Scientist: The target is a stress response protein from Haloferax.

Target sequence: MYQSILVPIDGTDASHAALQHALSIAEPFDAAVHVITVVEPSGGGLGFASNDVAELDAAIQDLVEAAVAARERTTVEIQTEVRRAQTPYDGILAHSEAVDADLIVAGRHGSTSLPEAILGGTADRLARLSPVPVVLVPRPEESSD

Starting binder: SEEEEKERKQYRRMKRLFELLMRLAEREGKDPKEFLKEILKELEKQAKEGEPYGSIKFPEAGIEVRLNRKQAKIFRKVLKAVL

In silico complex, binder last:
């Protein structure tokens, strides 16, 4: 039975932990893992365009590095995609439809430091509105030591 | 109808979720039958309290599985049929 698992990556420790968890889930089911980064449009002005490009390049590099590292450690099928959308939520749901995802595995928090009981904005919208189940993965605690 | 086809797709997704949760329970050394009973009890409590979603927690890993209200209703039916 094929299963398709979608993992959004945004460069945070929580999103990388989500990828590792998704690979652990996928392995026994021989499921494919789709890793995406959602790129929002810039504000439309011509002020400081180089900062937006640098952020885009960093996000893409994080996606590529995460996928390369994962492929070295697993035989799970991994596909990557950069998706443009107005919000991360919109991009995640659009891609979920495109790959007919059975499951979304996402970090519980985004780039902001939130109390553990409070979801990040994208995670909250996914948990409430996603047409497929959502696995929320916390950032690693005490990972530096 | 289109609505009925969407519901059948969600039912198939919930059956796949059941299989996934069984494997996660085994990896954590939990008795699968007792684990599923605990999940059903918690999902029924959440529905009775009017929660807009279902939540299944794996406390040792800190992982949470979220279902929207419709998915949670379908998943409770799947669990009742198995238990």
């Amino acid at each position: 039975m094929y299963q398709s698992i979608l993992v959004p990556i945004d460069g945070t420790d929580a999103s990388h932990a989500a990828l590792q968890h998704a690979l652990s889930i996928a392995e026994p089911f021989d499921a494919a893992v789709h890793v995406i980064t959602v790129v929002e449009p810039s504000g439309g002005g011509l002020g400081f365009a180089s900062n937006d490009v640098a952020e885009l390049d960093a996000a893409i590099q994080d996606l590529v590095e995460a996928a390369v590292a994962a492929r070295e450690r697993t035989t799970v099928e991994i596909q990557t995609e950069v998706r443009r959308a107005q919000t991360p939520y919109d991009g995640i749901l659009a891609h979920s439809e495109a790959v007919d995802a059975d499951l979304i595995v996402a970090g519980r928090h985004g780039s902001t430091s939130l109390p553990e009981a409070i979801l990040g904005g994208t995670a909250d919208r996914l948990a409430r509105l996603s047409p497929v189940p959502v696995v929320l993965v916390p950032r690693p605690e005490e990972s530096s030591d | 109808s289109e609505e009925e086809e969407k519901e059948r797709k969600q039912y198939r997704r919930m059956k796949r979720l059941f299989e996934l949760l069984m494997r996660l329970a085994e990896r954590e050394g939990k008795d699968p039958k007792e684990f599923l009973k605990e999940i059903l009890k918690e999902l029924e409590k959440q529905a009775k309290e009017g929660e807009p979603y279902g939540s299944i927690k794996f406390p040792e890993a800190g992982i949470e599985v979220r279902l929207n209200r419709k998915q949670a209703k379908i998943f409770r039916k799947v669990l009742k049929a198995v238990l």

Colleague: All the structures and outcomes here are model predictions, and none comes from an experiment.

Scientist: The first mutant changes the binder's L to M at position 20 and L to M at 67. The first-helix leucine rests on target I25, and the second-strand one on target P133. Do they affect binding at all?

Colleague: Not really, the prediction is neutral, so the start remains the working design. Binder M20 also reaches target L103, while binder M67 leaves P133 and only grazes target A127. A gain may offset a loss.

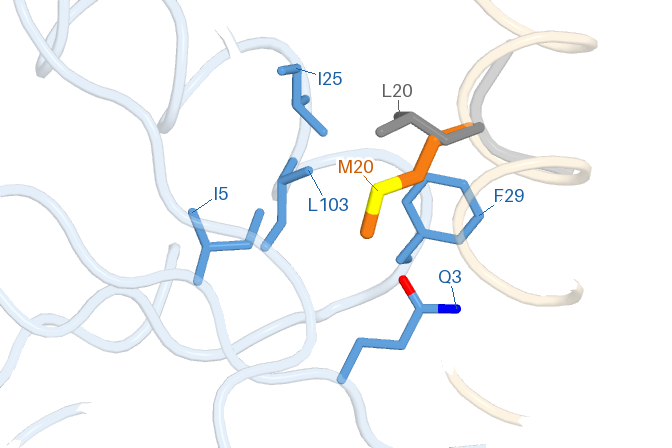
L to M at position 20 beside target I25, F29 and L103, with the old side chain gray, the new one orange and target residues blue. Dashes in these pictures mark polar contacts in a single prediction; a bond that most other predictions lack is treated as absent in the text.

Scientist: Take R to Y at position 27, where the first-helix arginine brushes target S24. What outcome is expected?

Colleague: Binding is likely impaired relative to the working design. Tyrosine finds no lasting partner, though so faint an original contact hardly explains the loss.

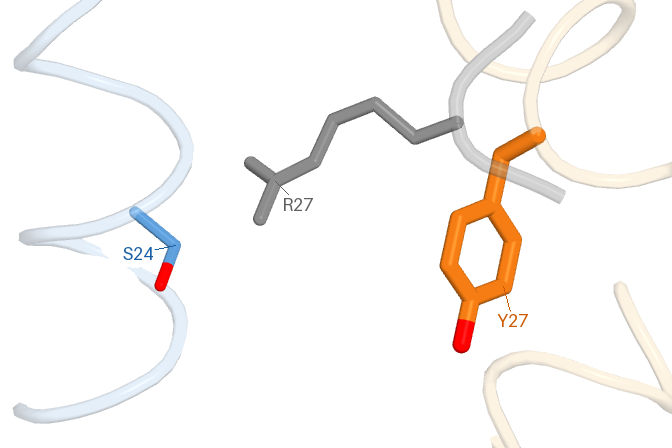
R to Y at position 27, near target S24.

Scientist: What's your best estimate for R to L at 27, with I to F at 63, where the second-strand isoleucine lies against target H21?

Colleague: It weakens binding, by this estimate. Leucine makes no stable contact, while phenylalanine keeps H21 and adds target V135 and V137. Losing the arginine may hurt again, but the mutations can't be separated.

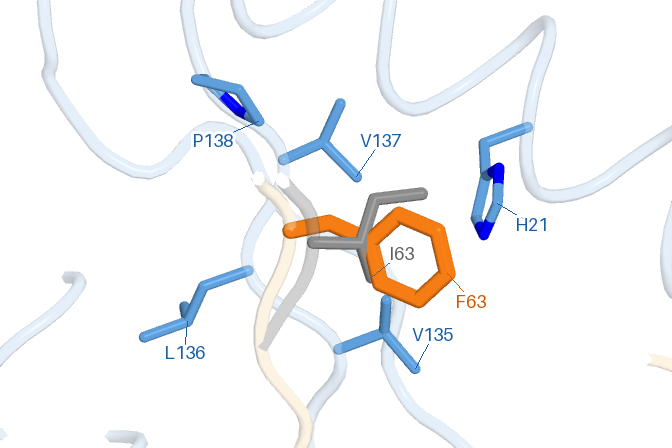
I to F at position 63, near target H21, V135 and V137.

Scientist: Now R to L at 66. This strand arginine touches target A127, sits near target R108, and shares a backbone hydrogen bond with target V134. Does the mutant hold on as well?

Colleague: Yes, and even better in the prediction, so it becomes the working design. Leucine keeps A127 and the backbone bond and adds target L136. It probably suits that nonpolar patch while removing repulsion from R108.

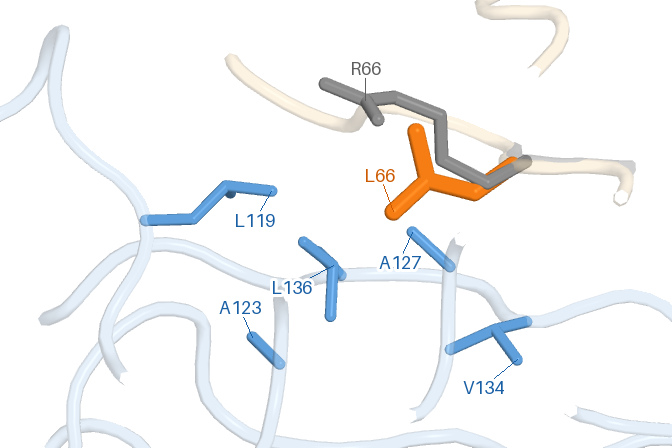
R to L at position 66, among target A127, V134 and L136.

Scientist: Is binding preserved, improved or reduced after Y to M at 53? That loop tyrosine leans on target L119 and A127.

Colleague: Reduced, the model predicts. Methionine keeps A127 but trades L119 for target R128. A broad, rigid ring may cover this surface better than a flexible chain.

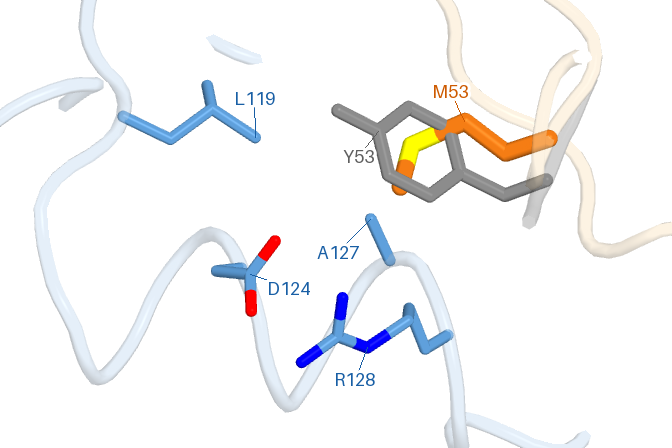
Y to M at position 53, near target L119, A127 and R128.

Scientist: Consider E to P at 19 with Q to L at 71. The first-helix glutamate touches target F29. The third-helix glutamine touches target V132 and hydrogen-bonds to the backbone of S130 and P131. Frankly, is this bad news?

Colleague: No, good news: predicted binding rises, and both join the working design. Proline stays on F29, leucine nestles against target P131, V132 and P133, and binder R13 gains a salt bridge to target D102. Nonpolar packing may outweigh the lost hydrogen bonds, but neither mutation earns sole credit, and proline usually strains a helix.

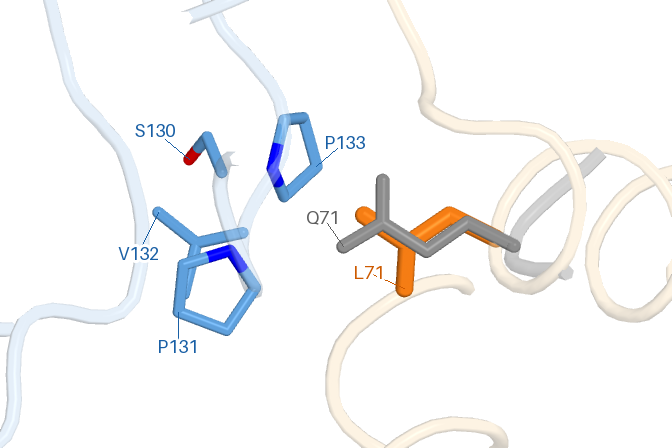
Q to L at position 71, beside target S130 through P133.

Scientist: Does A to S at 61 do anything? That loop alanine only skims target P138.

Colleague: Not really, it's predicted to be neutral, so alanine stays. Serine is just as peripheral, probably leaving its hydroxyl little to do.

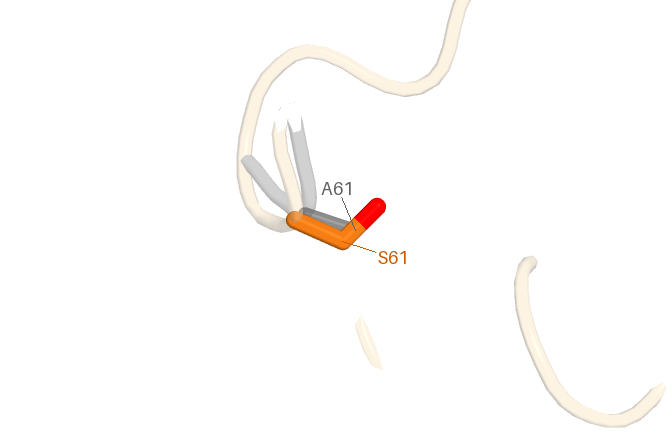
A to S at position 61, with no target residue close enough to draw.

Scientist: What's expected from A to L at 61, again by target P138, plus L to I at 67, on target P133?

Colleague: Binding is likely comparable, and neither is kept. Leucine still hardly reaches P138, and isoleucine preserves the P133 contact, apparently a fair substitute.

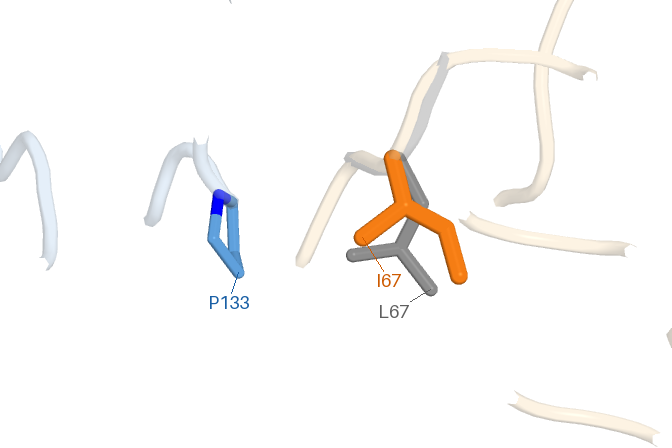
L to I at position 67, against target P133.

Scientist: Next are Q to D at 10 and E to Q at 64. The first-helix glutamine hydrogen-bonds to target P131's backbone. The strand glutamate forms a salt bridge with target R108 and a backbone bond with target L136. Your estimate?

Colleague: Binding is preserved, by this estimate, and the working design stands. The P131 bond and the salt bridge go, but the L136 bond survives, and binder G62 gains a backbone bond to R108. Both lost links may be dispensable.

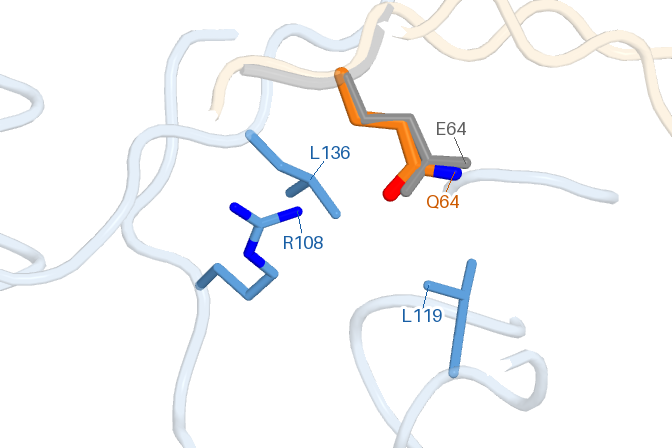
E to Q at position 64, near target R108 and L136.

Scientist: Take E to D at that same position 64, with N to D at 68. The loop asparagine touches target R128, pairs backbones with target A127, and hydrogen-bonds to target S130's backbone. Does this hold as well?

Colleague: No, it's predicted to hold less well. Position 64 keeps both interactions, but 68 loses the S130 bond. Aspartate lacks asparagine's hydrogen-bond donor, a plausible cause, although it isn't isolated.

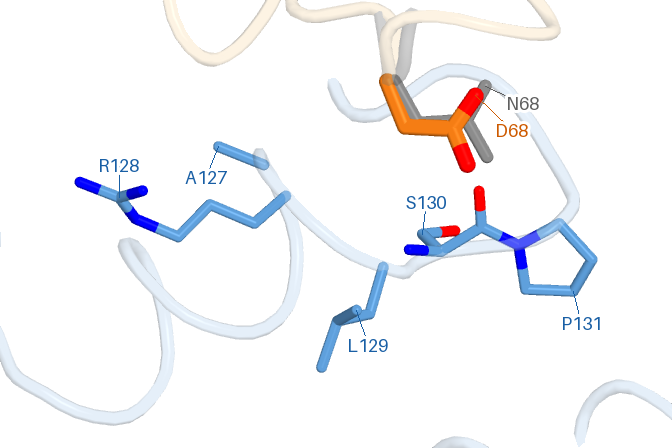
N to D at position 68, beside target A127, R128 and S130.

Scientist: With E to A at 64 alone, replacing target R108's partner, is binding preserved, improved or reduced?

Colleague: Preserved, in the model, and glutamate stays. The salt bridge disappears while the backbone bond to target L136 remains, suggesting this side chain contributes little.

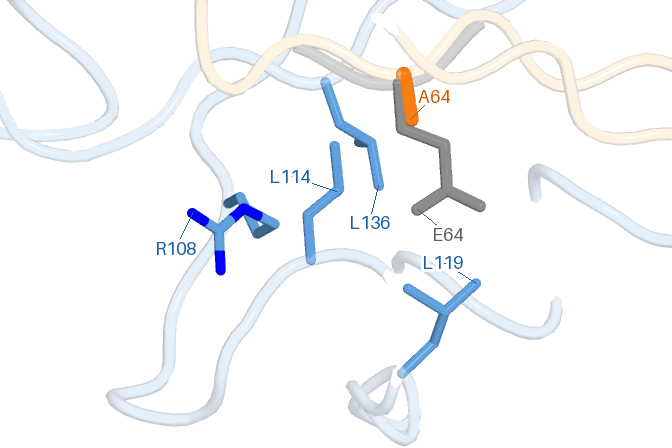
E to A at position 64, near target R108 and L136.

Scientist: Is L to V at 20, where leucine meets target I25, bad news?

Colleague: No, the prediction is neutral, and leucine stays. Valine still reaches I25, so a smaller nonpolar group seems sufficient.

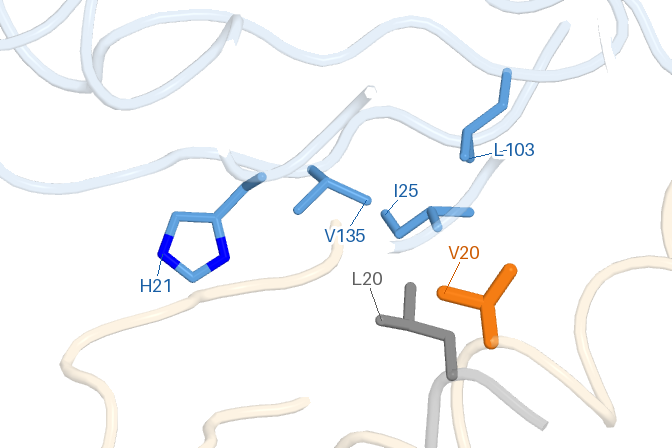
L to V at position 20, near target I25 and L103.

Scientist: Does anything come of I to L at 63, on target H21, with N to F at 68, beside target A127, R128 and S130?

Colleague: Yes, predicted binding weakens sharply. Leucine keeps H21 and adds target V135. Phenylalanine touches R128 but loses both hydrogen bonds, and the binder's K9 and R13 each lose a salt bridge. The ring may dislodge the loop, though the paired mutation clouds the blame.

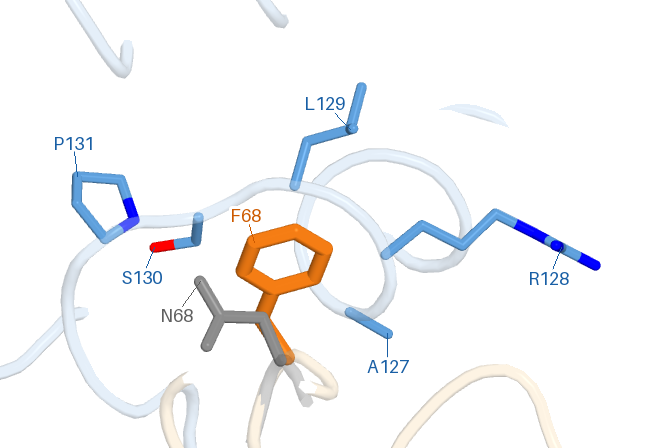
N to F at position 68, beside target A127, R128 and S130.

Scientist: What's expected from L back to R at 66, where leucine lies on target A127 and L136?

Colleague: Binding is likely much impaired. Arginine retains those contacts, but binder R13 loses target D102, and binder N68 loses its backbone bond to A127. A positive charge on this nonpolar patch probably unsettles the wider interface.

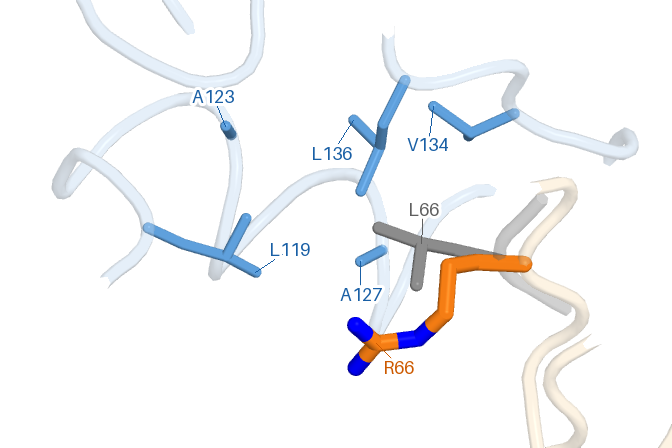
L to R at position 66, among target A127, V134 and L136.

Scientist: Your estimate for M to F at 14, where the first-helix methionine presses on target P133?

Colleague: It weakens binding, by this estimate. Phenylalanine also touches P133, so the contacts don't explain it. The stiffer ring may fit less well.

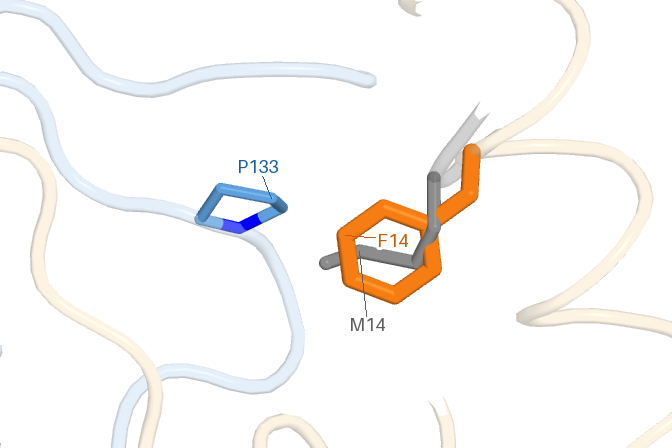
M to F at position 14, against target P133.

Scientist: In the first helix, take K to R at 9 and R to L at 23. The lysine forms a salt bridge with target D100, and the arginine grazes target S24, I25 and P28. Does the mutant hold as well?

Colleague: Yes, just as well by prediction, and neither is adopted. The salt bridge goes while leucine settles on target F29, so the effects may cancel.

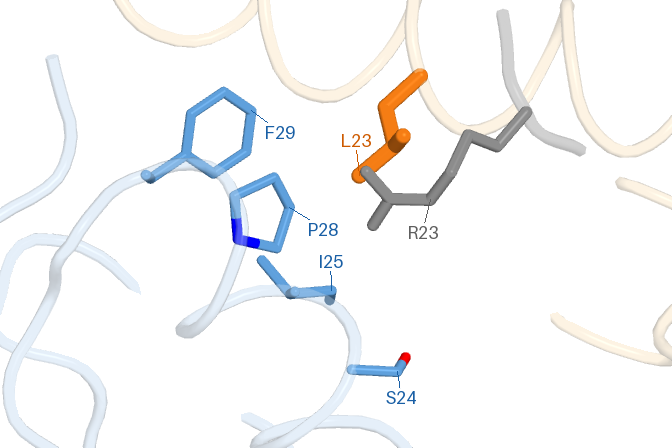
R to L at position 23, near target S24, I25, P28 and F29.

Scientist: Pair K to R at 9, by target D100, with R to K at 16, where the first-helix arginine touches target Q3 and forms a salt bridge with target D102. Preserved, improved or reduced?

Colleague: Preserved, in the prediction, so the working design stands. Both salt bridges persist, and lysine trades Q3 for target M1 and Y2. Keeping the positive charges seems to suffice.

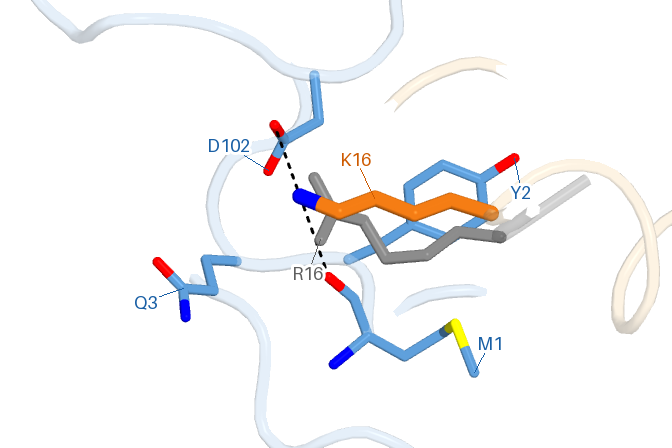
R to K at position 16, near target M1, Y2, Q3 and D102.

Scientist: Which design is best overall?

Colleague: The one carrying R to L at 66, E to P at 19 and Q to L at 71. It's predicted to bind far better than the start, with a confidently modelled interface.

Final binder: SEEEEKERKQYRRMKRLFPLLMRLAEREGKDPKEFLKEILKELEKQAKEGEPYGSIKFPEAGIEVLLNRKLAKIFRKVLKAVL

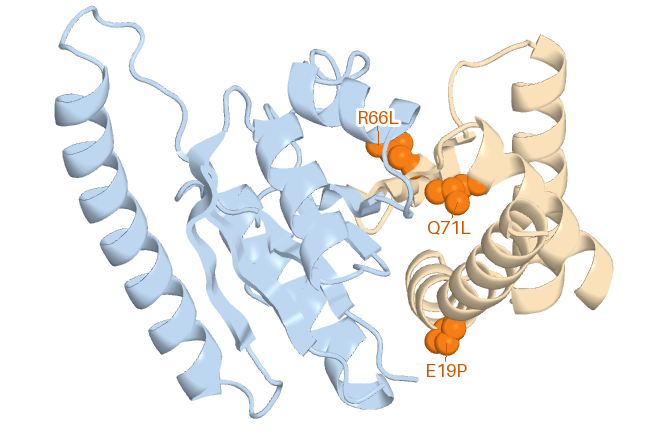
The final complex, with the target pale blue, the binder pale orange and the changed side chains as orange spheres.

Scientist: What does this target want from a binder?

Colleague: The predictions favor a binder strand paired with the backbone of target V134 and L136, with leucine at 66 covering target A127 and L136. The binder's M14, L17, L67 and L71 form a nonpolar cluster around target P133, though L71's benefit appears only together with P19. Tyrosine is favored at 53, and probably asparagine at 68 for its hydrogen bond. Positive side chains at 9, 13 and 16 complement target D100 and D102.

Position 20 tolerates several nonpolar side chains, and 61 and 64 are permissive. The predictions argue most clearly against arginine at 66, and also against phenylalanine at 14, methionine at 53 and tyrosine at 27. Replacing binder I63 or N68 looks risky too, though that evidence comes only from paired mutations.